# Refining a minibinder against an SRPBCC family protein

The binder covered a surface of β-strands, loops and helix, rich in aromatic side chains, on an SRPBCC family protein from Streptosporangiales. All structures and effects on binding described here were computed, and none was measured.

Target sequence (possibly a single domain): MGFGVRQFELALMHRMRDLNAERVEAAIEAIGASRAELRAAHTQWTRILHVRKGPAPLRAALGPPSHRGPQPFGSLTCEVLRWALPSWPELAYEVLLGPGGQVWNQWLVRPGGPVTLTFEELTPWRCVVADVQASFPGAAHGEGQAPHHWAVDFTHQDTTYRARFVYGLYQRLDVLRR

Starting binder: MLEERARRLEEKLDRTVEKLIKLMESGSDDDDDDDDDKVASLIFELRQLMARIAAAKKRIKRAR

Co-folded model of the target and the binder:
Amino acid sequence: MGFGVRQFELALMHRMRDLNAERVEAAIEAIGASRAELRAAHTQWTRILHVRKGPAPLRAALGPPSHRGPQPFGSLTCEVLRWALPSWPELAYEVLLGPGGQVWNQWLVRPGGPVTLTFEELTPWRCVVADVQASFPGAAHGEGQAPHHWAVDFTHQDTTYRARFVYGLYQRLDVLRR
Amino acid sequence: MLEERARRLEEKLDRTVEKLIKLMESGSDDDDDDDDDKVASLIFELRQLMARIAAAKKRIKRAR
């Protein structure tokens, strides 16, 4: 079986199961995929990335990026590539390339920039890391504990929470301290 | 005041970029998960600094 957009999205969802199994199960059912297809997509993507570095695997799986442009960081200018994904039409899969063409980061982003959300508006699979950073000014990076996992810690009404993300996509909220 | 804050943020940005470059240059192809967390932390900080700089520059523009 080939590896295209469907398999790529399943590979992303496979890594989300640890934090949000129910939403992953609902999502794969909605596109007519099985748990076996989910596992196979993960295995195939892992093998592809073991053999090939840089953005070439993404171009092969997803086609040409919908956006390509410079990303300045002070005096350094990097390249950003973005692809639209059907499962998250308001978002894009972004790859940040370092000066040598290495993938420095990859995650889902909101292409128009972050939105400001209330605490009650935090909704799994509808928010990205930058949204939480923009919404809670004291937000700090927490330990992700697995590949492509992110955590952002913030305080709301005297409670410290940890928002957990996979590929930059919000999965669930844990209480760290009351 | 506003320009000084933006300058300090840009200096922090430069230092954070420098840390990331050094980390990526010193990293090997061995699968060291600690390096992945360090890269993620630096990317998070870079994006946060970029947002703060953009906000500071926007406030400077409004003040003029």

The binder's two helices lay across this surface, helix 1 along the target's F73, L76 and W104, and helix 2 reaching from F73 to W150. Every mutation was made in the binder, and each design was built on and compared with the reference, meaning the best design up to that point.

## The aromatic surface beneath the helices

The first design combined M24F and F44W. In helix 1, M24 had rested on target W104, while in helix 2, F44 had sat among target V129, Q133, A140, H141, W150 and V152. When the pair was introduced, the predicted complex was tighter, and this became the reference. F24 extended to target Q102 and V103, and W44 added A139, although binder Q48 lost its hydrogen bond to the A139 backbone. Larger aromatic faces probably covered more surface, but neither mutation was tested alone.

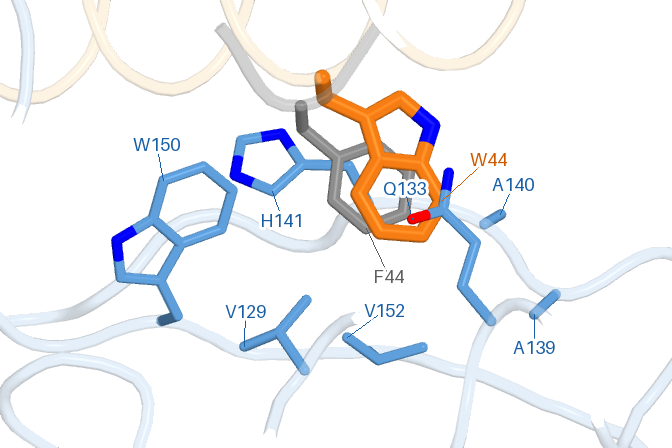
F44W beside target V129, Q133, H141, W150 and V152, with the old side chain gray, the new one orange and the target blue. Dashes in these pictures mark polar contacts in a single prediction; a bond that most other predictions lack is treated as absent in the text.

Next came L20W and R47W. L20 had touched target W104, and R47 had lain against W107 while hydrogen bonding to Q133. Applied to this binder, the mutations were predicted to be detrimental. W20 gained target F73 and L96, but W47 traded its former partners for Q71 and F73, and binder F24 lost V103. The added bulk may not have repaid those losses.

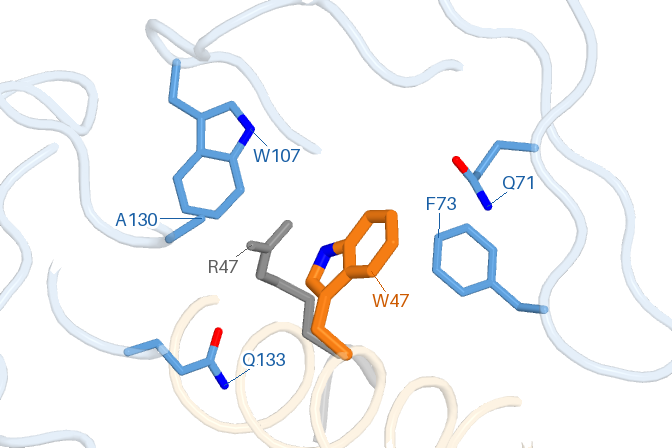
R47W with target Q71, F73, W107 and Q133.

I43R replaced a helix 2 residue nestled against target N105 and W150. Due to this mutation, the modelled interaction was severely undermined, and the binder could no longer be placed reliably. A long, charged side chain was probably hard to bury where compact isoleucine had fitted.

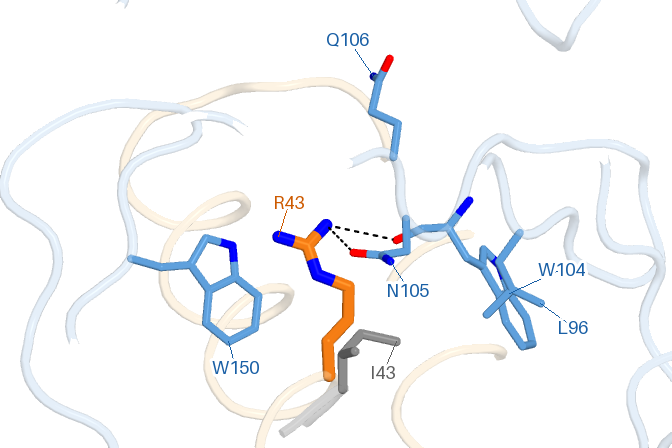
I43R near target W104, N105 and W150.

F24H changed the ring touching target Q102, V103 and W104, and S41A changed a serine that only grazed H141. With both, predicted binding weakened. H24 kept W104 and hydrogen bonded to Q102, while A41 made no lasting contact. The binder also shifted, and among other changes its I21 left target W104 and its I43 left W150. The smaller, more polar ring may have anchored helix 1 less well.

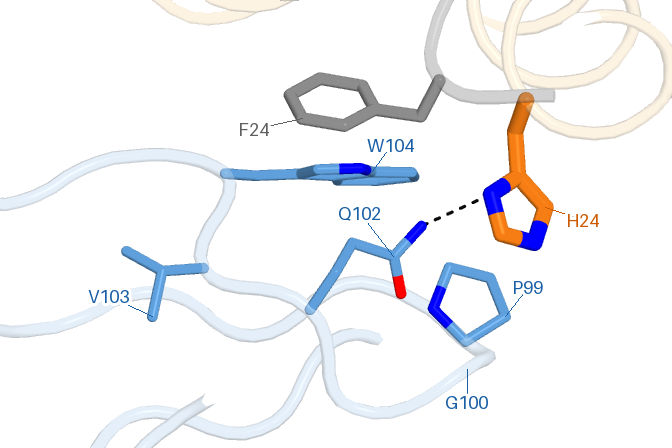
F24H beside target Q102, V103 and W104.

L13W, L20E and D36W arrived together. L13 had touched target F73, L20 had touched W104, and D36 had brushed P147. When they were introduced, the predicted complex was much weaker, with no dependable placement of the binder. Burying a charge against W104 is one plausible cause, though either new tryptophan could have caused crowding.

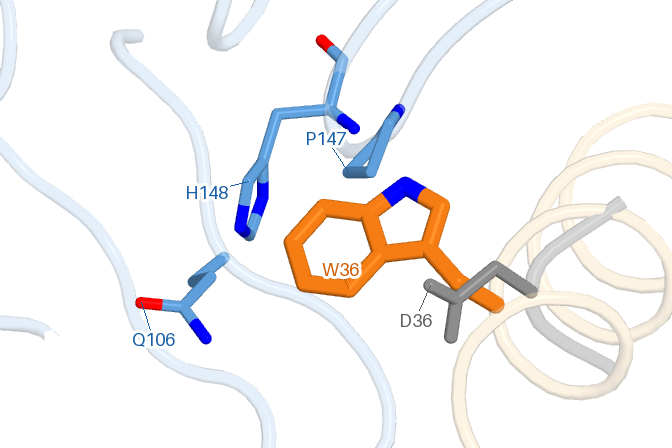
D36W near target P147 and H148, with the variant laid onto the earlier design's pose.

## Helix 2 along the loop leading to target W150

A40Q lengthened a small side chain that touched target W150. Applied alone, it was predicted to benefit binding, and it entered the reference. Q40 kept W150 and added a hydrogen bond to the backbone of target H149. Glutamine apparently had both the reach and the polar tip to engage that backbone.

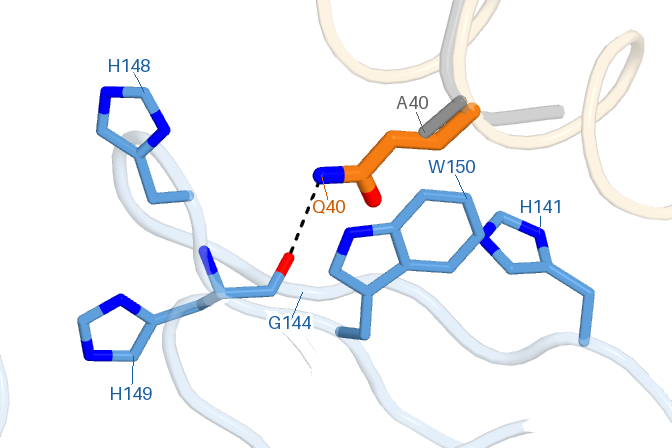
A40Q with target H148, H149 and W150.

S41Y and I43Q followed, changing the serine at the edge of target H141 and the isoleucine against N105 and W150. Due to the pair, the computed interaction was badly undermined, leaving the binder's position uncertain. As with arginine, a polar group at 43 may have been costly to bury, although tyrosine could also have contributed.

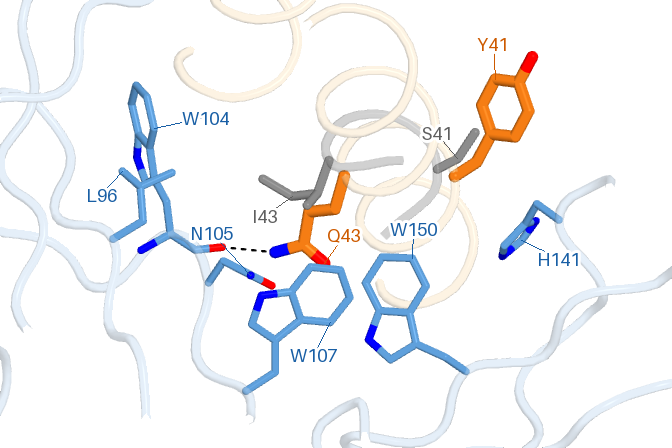
I43Q and S41Y with target N105, H141 and W150.

Q40M replaced the glutamine that touched target W150 and bonded to the H149 backbone. With it, predicted binding weakened sharply. M40 lay against H148 and W150 without the hydrogen bond, and a new salt bridge from binder R47 to target E94 did not compensate. Since alanine had been tolerated, the likely problem was a long side chain approaching backbone groups it could not satisfy.

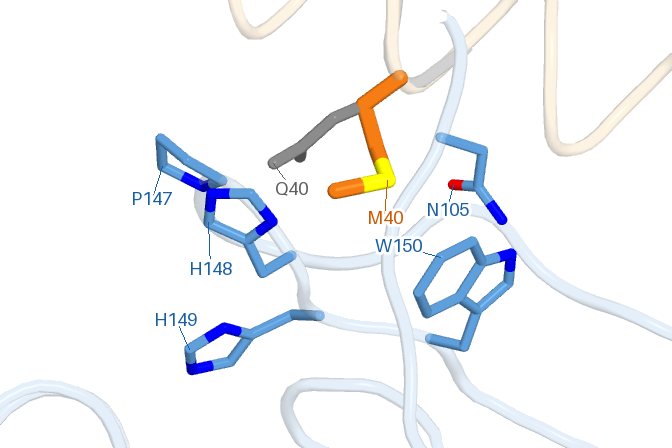
Q40M near target H148, H149 and W150, with the old binder laid onto the new pose.

D36Q changed an aspartate with no persistent contact in the current reference, and L46M changed a leucine resting on target F73. When both were introduced, the modelled complex was tighter, making this the new reference. Q36 lay against target P147 and hydrogen bonded to the backbone of A146 and H148, while M46 kept F73. In helix 1, binder L13 gained target G74 and binder D14 bonded to S75. The neutral amide probably suited the loop, but the credit could not be divided.

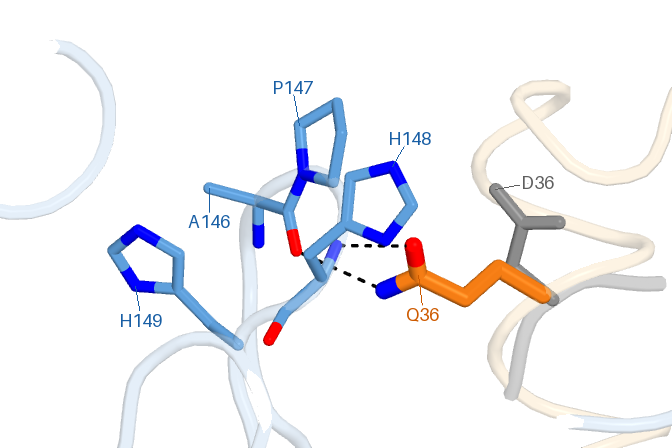
D36Q beside target A146, P147 and H148.

## The target's hydrophobic patches and their polar rims

L13I altered a contact with target F73 and G74, while W44L shrank the residue lodged among V129, Q133, A139, A140, H141 and V152. Applied together, they were predicted to be strongly detrimental. I13 retained only F73. L44 touched target W107, H141 and W150 and bonded to Q133 through its backbone, but no longer reached V129 or V152. Leucine probably underfilled a pocket that both aromatic residues had occupied.

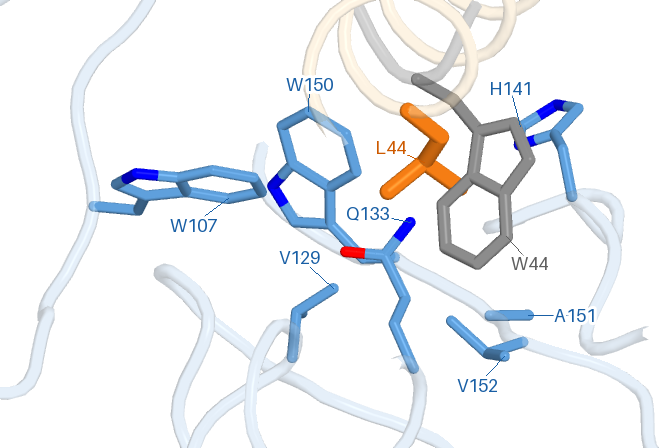
W44L among target W107, V129, Q133, H141, W150 and V152.

F24D put an acid in place of the ring covering target Q102, V103 and W104. Due to this mutation, the predicted interaction was undermined. D24 hydrogen bonded to Q102 but lost V103 and W104, and small gains along helix 2 did not make up for it. Covering the tryptophan seemed to matter more than bonding to its neighbour.

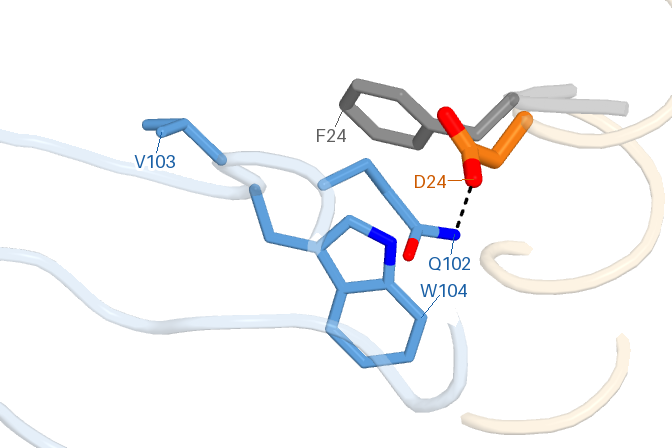
F24D with target Q102, V103 and W104.

D14M and Q40E each changed a hydrogen-bonding residue: D14 had engaged the side chain and backbone of target S75, and Q40 the backbone of H149. With both, computed binding weakened greatly. M14 merely touched target G74, E40 kept only its contact with W150, and binder V17 lost target L76. Methionine cannot replace such bonds, and glutamate lacks glutamine's donor group, so either mutation could have been responsible.

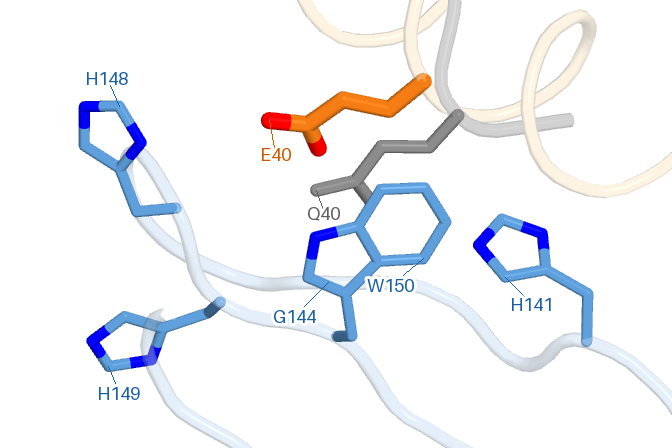
Q40E near target H148, H149 and W150.

D14E, V17I and D37L were tried together. D14 had bonded to target S75, V17 had touched L76, and D37 had skimmed H141, G144 and Q145. When they were introduced, the predicted complex was tighter, and all were carried into the reference. E14 preserved the S75 bonds while lying against that residue, I17 added target F73, and L37 met A146. Binder D30 also formed a salt bridge with target K53, and Q40 bonded to the H148 backbone, although binder L13 lost its contacts. Modest extensions that kept the existing chemistry may have helped, as may removing the charge at 37.

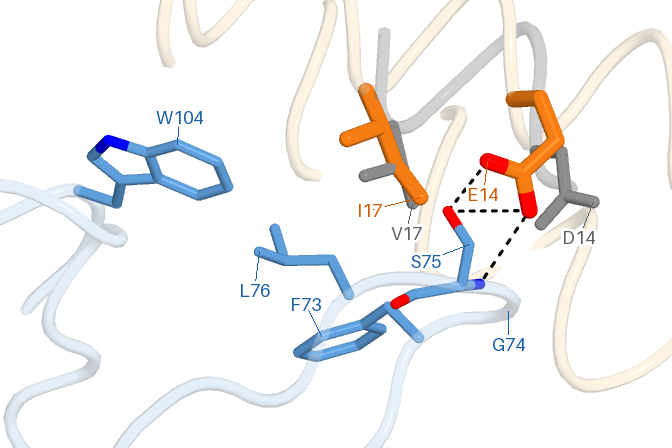
D14E and V17I beside target F73, S75 and L76.

K12Q changed a helix 1 lysine that had no regular partner on the target. It was predicted to be neutral for binding and was not kept. Q12 likewise stayed clear of the target, which probably explained the indifference.

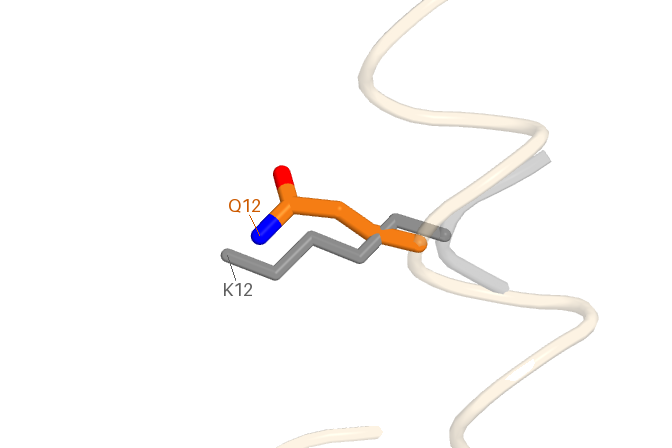
K12Q, with no target residue close enough to be drawn.

## Around target W104 and F73

F24H returned, now with I43L. F24 had been touching target Q102 and W104, and I43 had been touching W104, N105 and W150. Due to these mutations, the modelled interaction was undermined. H24 kept both partners and hydrogen bonded to W104, while L43 lost W150. Isoleucine's branching may matter as well as its hydrophobicity, but histidine at 24 had already accompanied one predicted decline.

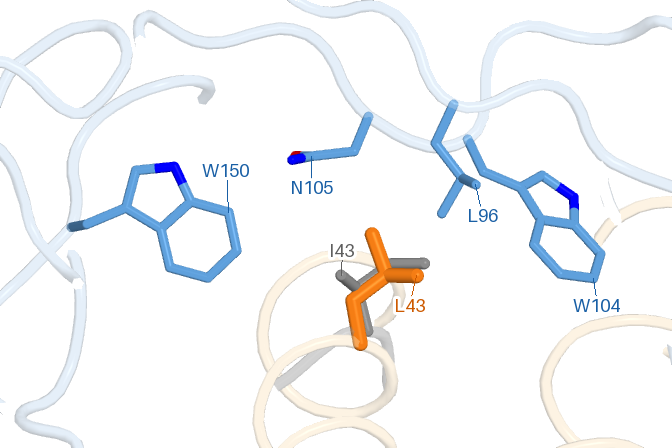
I43L with target W104, N105 and W150.

M50Q replaced a helix 2 methionine lying on target F73. With it, predicted binding held steady, and the reference stayed unchanged. Q50 kept F73 and hydrogen bonded to the backbone of target P72 and G74. The new bonds may only have repaid the cost of taking an amide out of water.

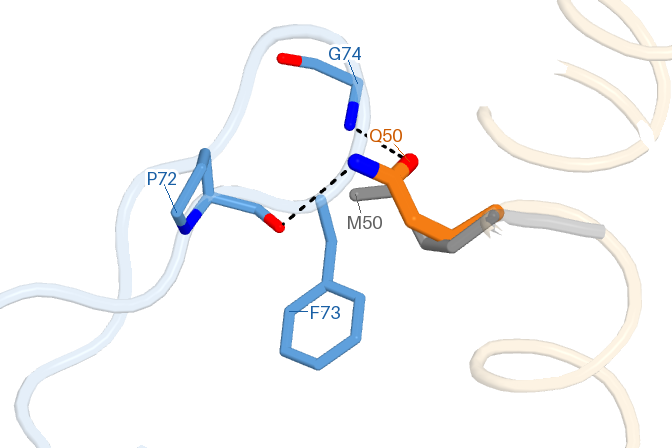
M50Q beside target P72, F73 and G74.

F24L removed the ring against target Q102 and W104, and Q48E changed a glutamine bonded to Q133. When both were introduced, the computed complex was far weaker. L24 touched only W104 and E48 lost hold of the target, while binder I21 left target P99 and binder I43 left W150. Reduced coverage at 24 and the lost bond at 48 could both have contributed.

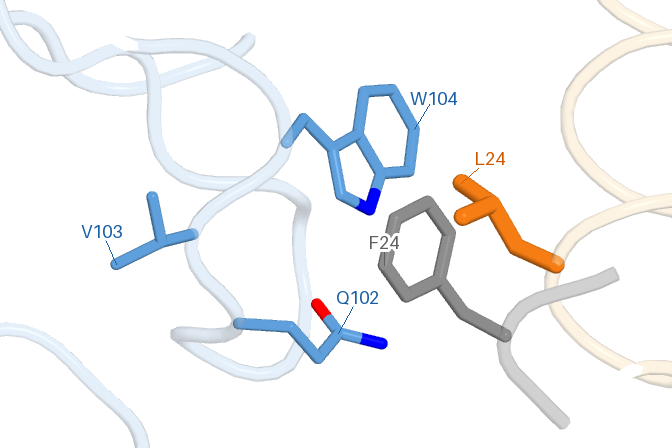
F24L with target Q102, V103 and W104.

S28N and S41R changed serines without stable target contacts, in the connecting loop and helix 2 respectively, and came with M50Q at the contact with target F73. Applied to the reference, the set was predicted to be neutral and was not adopted. N28 stayed free, R41 just grazed target H141 and E143, and Q50 repeated its backbone bonds. The serine replacements were probably too peripheral to matter.

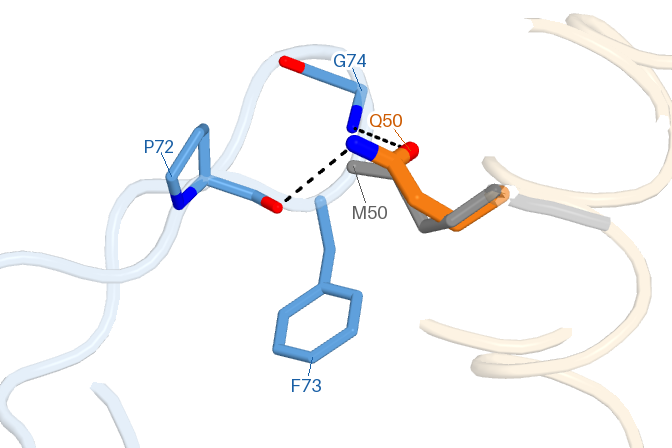
M50Q near target P72, F73 and G74.

## What the target wants from a binder

The best design carried D14E, V17I, M24F, D36Q, D37L, A40Q, F44W and L46M. It was predicted to bind far better than the starting binder, with a confidently modelled interface.

Final binder: MLEERARRLEEKLERTIEKLIKLFESGSDDDDDDDQLKVQSLIWEMRQLMARIAAAKKRIKRAR

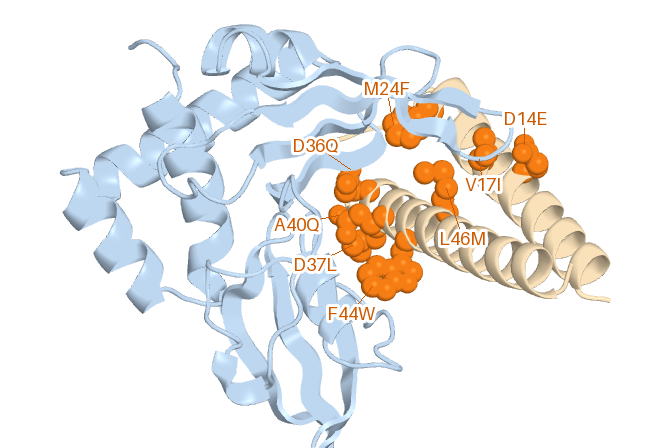
The whole final complex, with the target pale blue, the binder pale orange and side chains that differ from the start as orange spheres.

The predictions favored a hydrophobic core: phenylalanine at binder position 24 over target W104, isoleucine at 43 between W104, N105 and W150, and a large aromatic at 44 reaching V129 and V152. Binder I17, L20, I21 and M46 completed the cover over target F73, L76 and W104, and R47 lay against W107.

Around that core, they favored well-matched polar groups, most clearly glutamine at binder position 40 for the target's H148 and H149 backbone. Glutamate at 14 for target S75, and glutamines at 36 beside P147 and at 48 for Q133, had support only from combined mutations. Binder position 12 tolerated glutamine, as did 50, where extra hydrogen bonds brought no predicted gain.

Single mutations argued against arginine at binder position 43, methionine at 40 and aspartate at 24. Combined ones suggested also avoiding other replacements at 43, smaller residues at 24 and 44, acids at 20, 40 and 48, and added tryptophans at 13, 20, 36 and 47.